Target, the transcriptional regulator MraZ from a Tissierellia bacterium: MFGQNTHAVDPKGRVNIPMKFRDKLGETFYLVKSTDQCLDVFPAPAWEELQRKIQQASQFNKAIKDYQRIVISSAVESSTDRQGRVLIPQNLRDFAQIEKEIMIAGLGERLEIWALDKWNERYAVEDVDMDAIAEELAKLGV

Starting binder, a 68-residue minibinder: SAPLRAEREMYITEVRRILARYLRRKARGRPLSPAEYRVSAVDLVRLREAIELLDELIAEIEAEEANQ

This is the structural model for those sequences.
Amino acid sequence: MFGQNTHAVDPKGRVNIPMKFRDKLGETFYLVKSTDQCLDVFPAPAWEELQRKIQQASQFNKAIKDYQRIVISSAVESSTDRQGRVLIPQNLRDFAQIEKEIMIAGLGERLEIWALDKWNERYAVEDVDMDAIAEELAKLGV
Amino acid sequence: SAPLRAEREMYITEVRRILARYLRRKARGRPLSPAEYRVSAVDLVRLREAIELLDELIAEIEAEEANQ
């Protein structure tokens, strides 16, 4: 899942999921607090795999175990309505500082939902040179 | 680590798609608009960060597997 889409949250806390992402999310997906100031949206298979990886790692690391407790308690099982909208619960909107305008951005196996001002602060790339980025990525074997 | 390498290939495929569009538009005298350029640049920054993180994770996991 890739791409950037600006949206608005309605007065009830609902947001339209971009059509291009709905099939990839499937019928059941999870809204989760991120380590960034955003929300992660995982398709059910991706969430289950992440939980398995975290559970294995937490056996050896107390900080990961404490993080696992917080992340699991924040997860909300969700689905889209007939109009392709999802309710973002108030506690998740408060965490991400979501009021009205949001960015929905894909990154591989997940979506991210950001307050638009927080997105713009995080990705203030005013002097990005795409030729320079291409050169850096070539050094990574891209 | 096979699932992580598959994820890395998915990111590389998207990087190549973005760069191919950028280069194709430039070569045809129809460069990306400023808005299109900024969206693509942000996507490339995010993809670079994701690839770098995956490479660190793959290296860490493979080092642990070698010690077992």

The site on MraZ combined Phe2 and Gln4 near the N-terminus, the region around Leu107, and a stretch of helices and loops from Trp119 to Val142. The binder faced it with two helices. Every structure and outcome here came from computation, and none from experiment.

Each mutant was compared with the template, the best design up to that point.

## Mutant 1: position 38

Swapping arginine 38 to histidine, in helix 2, left predicted affinity unchanged. Both side chains rested against the target's Val125, so arginine's length and charge seemed dispensable.

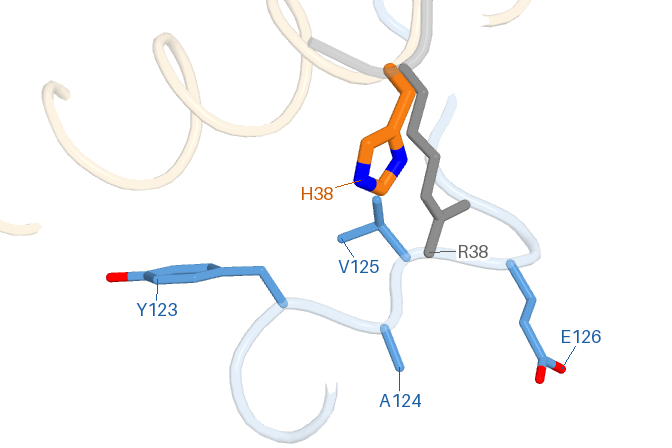
Arginine 38 to histidine near target Tyr123 through Glu126, with the old side chain gray, the new one orange and target residues blue. Dashes in these pictures mark polar contacts in a single prediction; the text goes by what most predictions agree on, which may be fewer bonds.

## Mutant 2: position 39

Valine 39 to serine, in helix 2, came out level in the prediction. The backbone hydrogen bond to the target's Gln4 survived. Serine added its own bond to Gln4, and the binder's Val42 reached target Val125, without evident benefit.

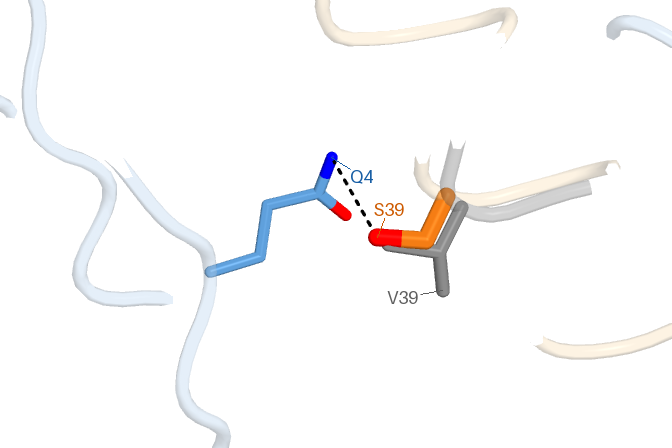
Valine 39 to serine beside target Gln4.

## Mutant 3: positions 4 and 39

With leucine 4 to glutamate and valine 39 to proline, predicted affinity fell sharply. The binder could no longer be placed reliably. Leu4, in helix 1, had only grazed the target's Lys53, whereas Val39 had bonded to target Gln4 through its backbone. Proline lacks an amide hydrogen and restricts the backbone, making it the likelier culprit, though it was not tested alone.

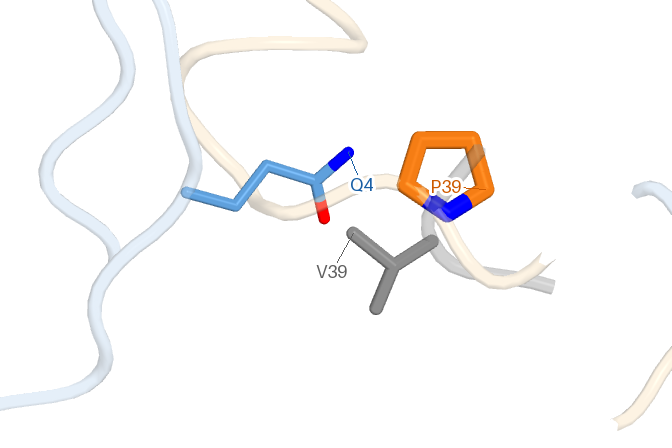
Valine 39 to proline near target Gln4, overlaid on the template's pose.

## Mutant 4: position 23

Leucine 23 to asparagine, in helix 1, was predicted to bind more tightly. Neither residue made lasting contact with the target, so the contacts did not explain the gain. This mutant became the template.

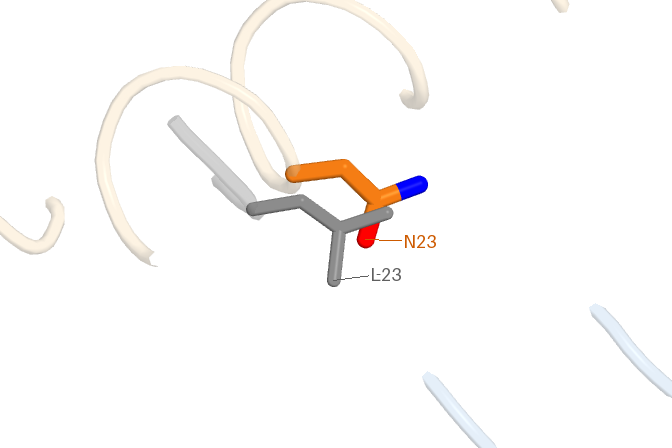
Leucine 23 to asparagine, with no target residue near enough to draw.

## Mutant 5: position 39

Predicted affinity held steady when the swap was valine 39 to glutamate. Like valine, glutamate lay against the target's Gln4 and kept the backbone hydrogen bond, suggesting that the main chain mattered more here than the side chain.

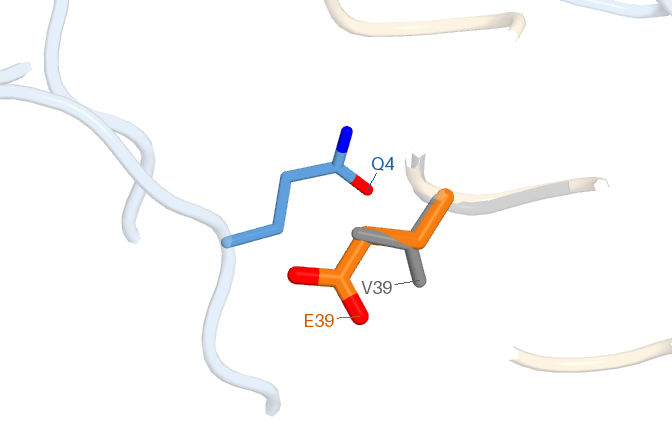
Valine 39 to glutamate beside target Gln4.

## Mutant 6: position 46

Arginine 46 to isoleucine, in helix 2, was expected to hurt. Arginine had formed a salt bridge with the target's Glu112 and hydrogen bonds to Tyr123 and the Gly106 backbone. Isoleucine kept only the packing against Trp119 and Tyr123, and the binder's Tyr11 lost target Leu107. The pocket apparently needed a charged, hydrogen-donating tip as well as a greasy stem.

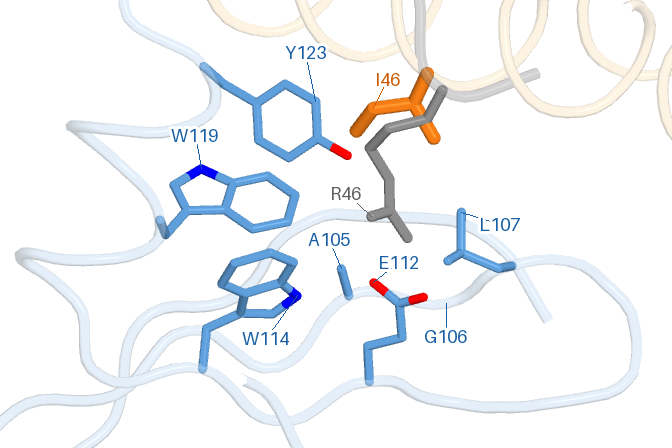
Arginine 46 to isoleucine among target residues including Gly106, Glu112, Trp119 and Tyr123.

## Mutant 7: position 14

Glutamate 14 to phenylalanine, in helix 1, made no real difference to the prediction. Either residue leaned on the target's Phe2, and pairing aromatic rings brought no apparent advantage.

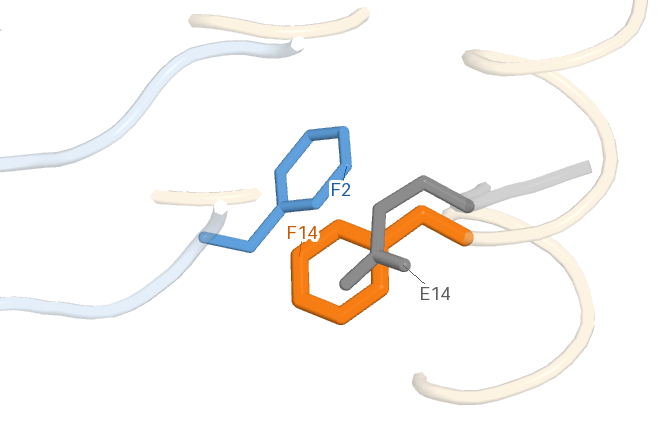
Glutamate 14 to phenylalanine next to target Phe2.

## Mutant 8: positions 8 and 39

The mutant combining arginine 8 to valine and valine 39 to tyrosine came out behind in the prediction. Tyr39 preserved the contacts with target Gln4, but Val8, in helix 1, could not replace arginine's hydrogen bond to the backbone of target Leu140. The binder's Val15 and Tyr22 also lost target Val142 and Asp131, respectively, while helix 2 gained contacts. Losing arginine was a plausible cause, but neither swap was isolated.

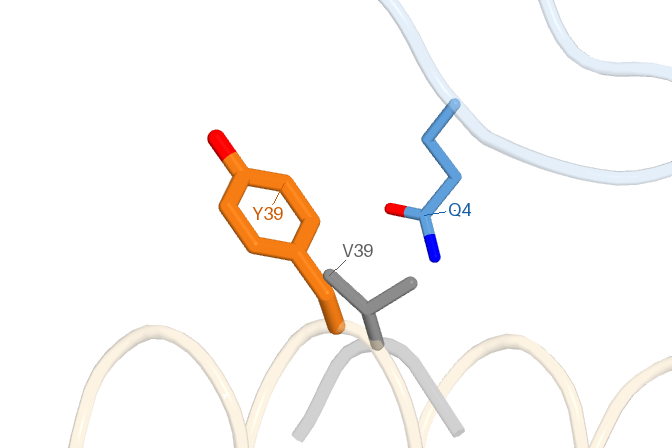
Valine 39 to tyrosine beside target Gln4.

## Mutant 9: position 52

For glutamate 52 to tryptophan, in helix 2, the prediction was essentially a tie. Glutamate had packed against the target's Leu140, whereas the large ring merely brushed Leu140 and Glu136, apparently finding no pocket to fill.

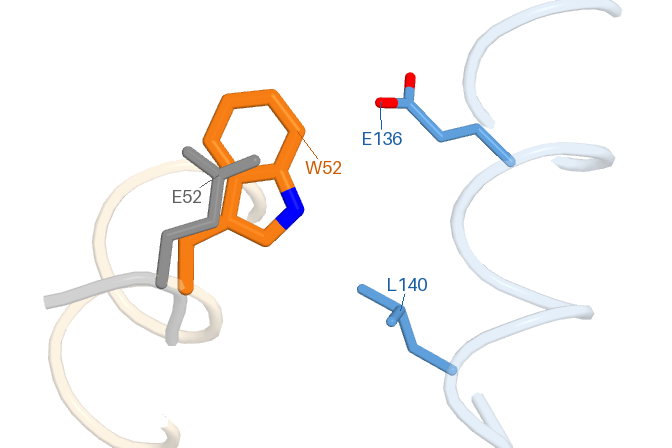
Glutamate 52 to tryptophan near target Glu136 and Leu140.

## Mutant 10: position 22

Tyrosine 22 to alanine, in helix 1, lowered predicted affinity. Tyrosine had covered the target's Met130 and Asp131 and hydrogen-bonded to the latter. Alanine scarcely reached Met130, probably leaving that hydrophobic side chain less well covered.

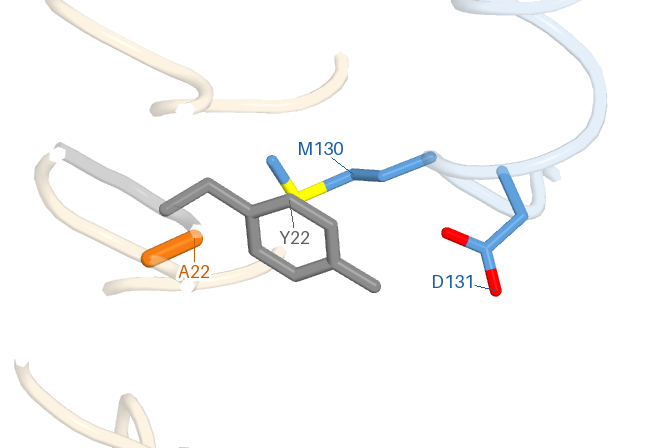
Tyrosine 22 to alanine facing target Met130 and Asp131.

## Mutant 11: position 18

The isoleucine 18 to methionine mutant was predicted to bind more weakly. This helix 1 position lost its faint touch on target Met130, and the binder's Met10 slipped off target Phe2. Branched isoleucine may have braced the helix better than flexible methionine.

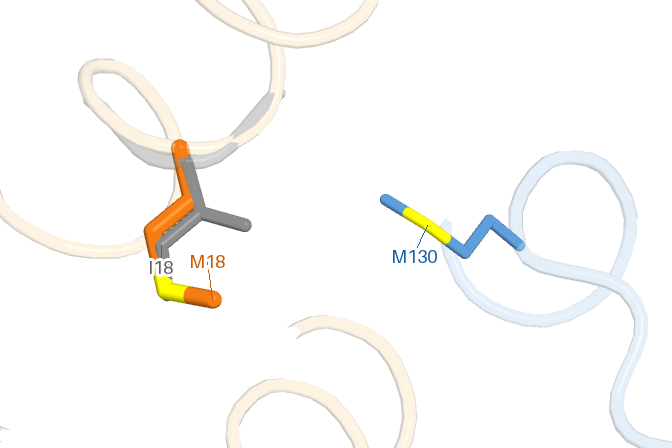
Isoleucine 18 to methionine near target Met130.

## Mutant 12: positions 11 and 43

Together, tyrosine 11 to leucine and aspartate 43 to leucine were expected to hurt. In helix 1, Leu11 gave up tyrosine's packing on the target's Phe2 and Leu107. In helix 2, Leu43 reached Phe2 but forfeited aspartate's hydrogen bond to Gln4. The binder's Arg46 and Leu47 picked up Leu107, seemingly without making up the loss. Either swap could have been responsible.

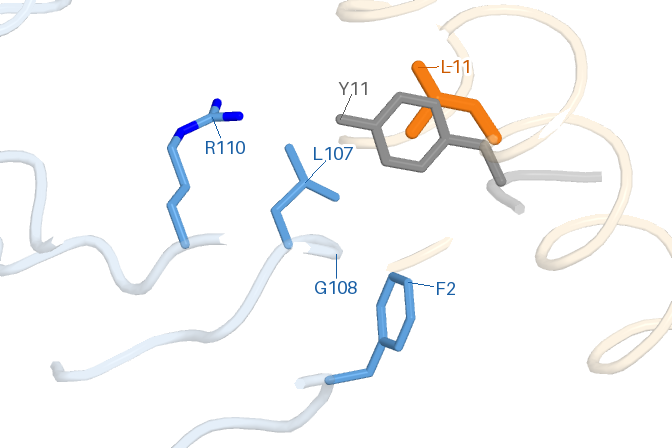
Tyrosine 11 to leucine near target Phe2, Leu107, Gly108 and Arg110.

## Mutant 13: positions 22 and 50

Predicted affinity fell with tyrosine 22 to glutamine plus alanine 50 to glutamine. Gln50, in helix 2, still touched the target's Leu107, but Gln22 lost Asp131 and only skimmed Met130. The binder's Arg46 also lost its bond to target Gly106. The resemblance to mutant 10 pointed to the missing ring, without clearing Gln50.

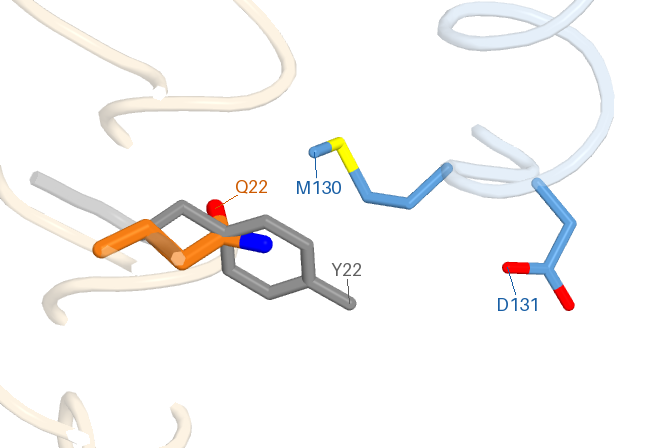
Tyrosine 22 to glutamine facing target Met130 and Asp131.

## Mutant 14: position 10

Methionine 10 to serine, in helix 1, was neutral in the prediction. Methionine had lain across the target's Phe2, Gly108 and Glu109, while serine only grazed Phe2. That packing apparently contributed little.

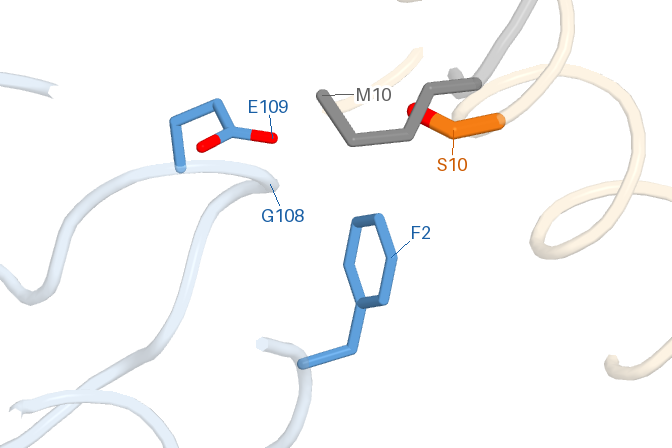
Methionine 10 to serine near target Phe2, Gly108 and Glu109.

## Mutant 15: position 57

Leucine 57 to tryptophan, in helix 2, neither raised nor lowered predicted affinity. Unlike leucine, the ring reached the target's Lys53 and Ile54. However, the binder's Arg46 lost its hydrogen bond to target Tyr123 and Leu47 left target Phe2, perhaps cancelling the gain.

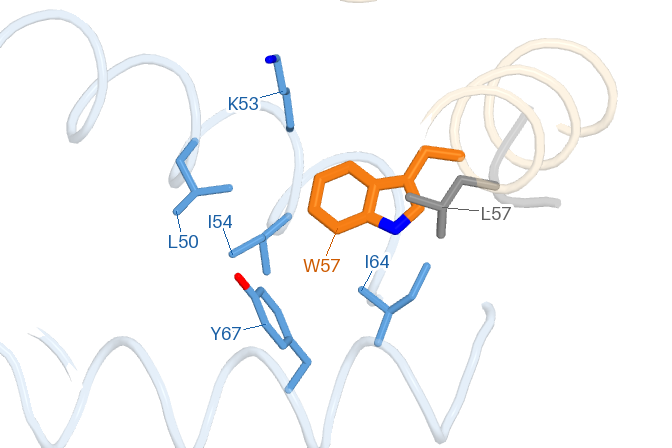
Leucine 57 to tryptophan among target Leu50, Lys53, Ile54, Ile64 and Tyr67.

## Mutant 16: positions 39 and 41

Valine 39 to glutamate with alanine 41 to leucine came out ahead in the prediction. Glu39 kept the contacts with target Gln4. Ala41, in helix 2, had hardly reached the target, whereas leucine settled against Val125, Val128, Asp129 and Met130. The binder's Tyr22 lost target Asp131 but stayed on Met130.

Because Glu39 alone had been neutral in mutant 5, the gain most likely came from leucine filling a largely hydrophobic hollow. Both swaps entered the template.

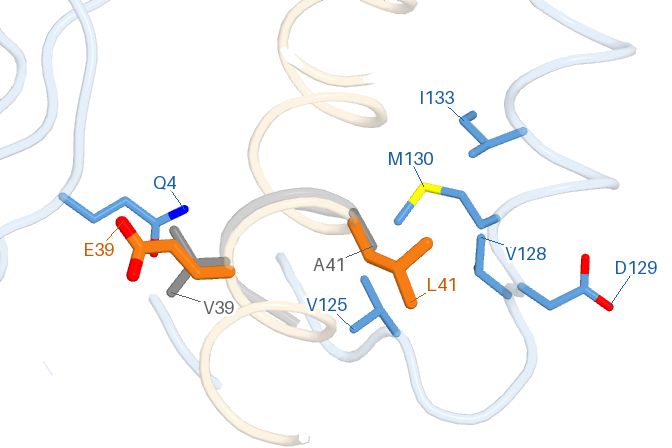
Alanine 41 to leucine and valine 39 to glutamate, with target Gln4, Val125, Val128, Asp129, Met130 and Ile133.

## Mutant 17: position 44

Weaker binding was predicted for leucine 44 to phenylalanine, in helix 2. The ring kept leucine's contacts with the target's Ile133 and Leu137 and added Met130. Yet the binder's Leu19 lost Met130 and Arg48 lost Ile133, suggesting that the extra bulk crowded its neighbors.

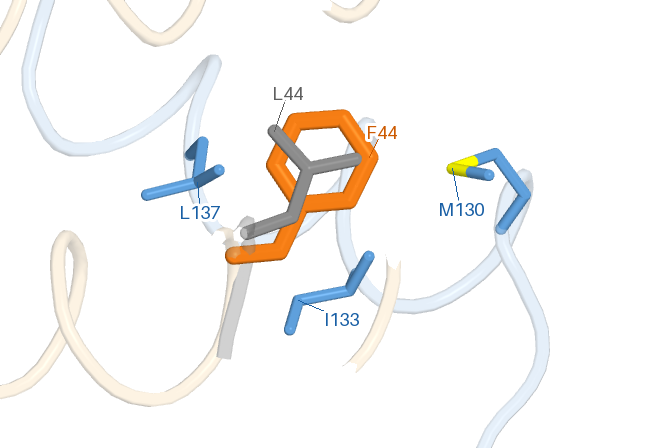
Leucine 44 to phenylalanine against target Met130, Ile133 and Leu137.

## Mutant 18: position 15

Predicted affinity rose with valine 15 to alanine, in helix 1. Alanine gave up the target's Leu137 but kept Val142, while the binder's Arg16 gained packing on Val142 and a hydrogen bond to the backbone of target Gly141. Contacts with target Lys53 lapsed. The smaller, helix-favoring residue may have let the target's tail settle closer. This mutant became the template.

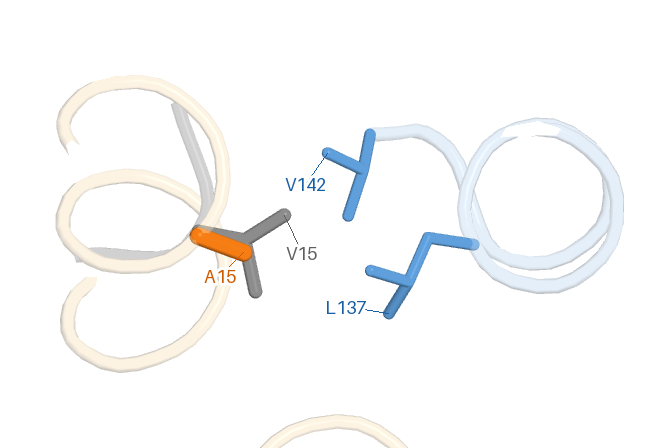
Valine 15 to alanine near target Leu137 and Val142.

## The resulting design

Mutant 18 was the best overall and came out far ahead of the start in the prediction, with a confidently modelled interface. It carried valine 15 to alanine, leucine 23 to asparagine, valine 39 to glutamate and alanine 41 to leucine.

Final sequence: SAPLRAEREMYITEARRILARYNRRKARGRPLSPAEYRESLVDLVRLREAIELLDELIAEIEAEEANQ

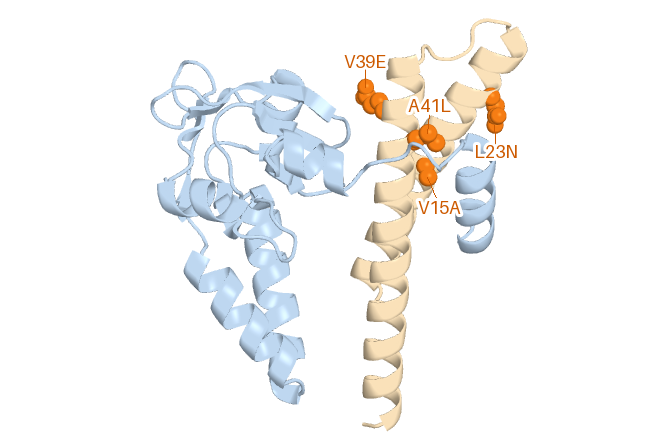
The whole final complex, with the target pale blue, the binder pale orange and side chains that differ from the start as orange spheres.

The predictions favored arginine at binder position 46, pairing with the target's Glu112 and lying against Trp119 and Tyr123. Along the target's hydrophobic stretch from Val125 to Val142, they favored well-matched sizes: leucine at binder positions 41 and 44, tyrosine at 22 and alanine at 15. They also preferred isoleucine at 18 and, for unclear reasons, asparagine at 23.

On evidence from paired swaps only, they supported keeping the binder's Arg8 for the target's Leu140 backbone, Tyr11 for Phe2 and Leu107, and Asp43 for Gln4. Position 39 accepted varied side chains with its backbone bond intact, and positions 10, 14, 38, 52 and 57 tolerated the swaps tried. The predictions argued against removing the charged tip at 46 or the ring at 22, against extra bulk at 44, and probably against proline at 39.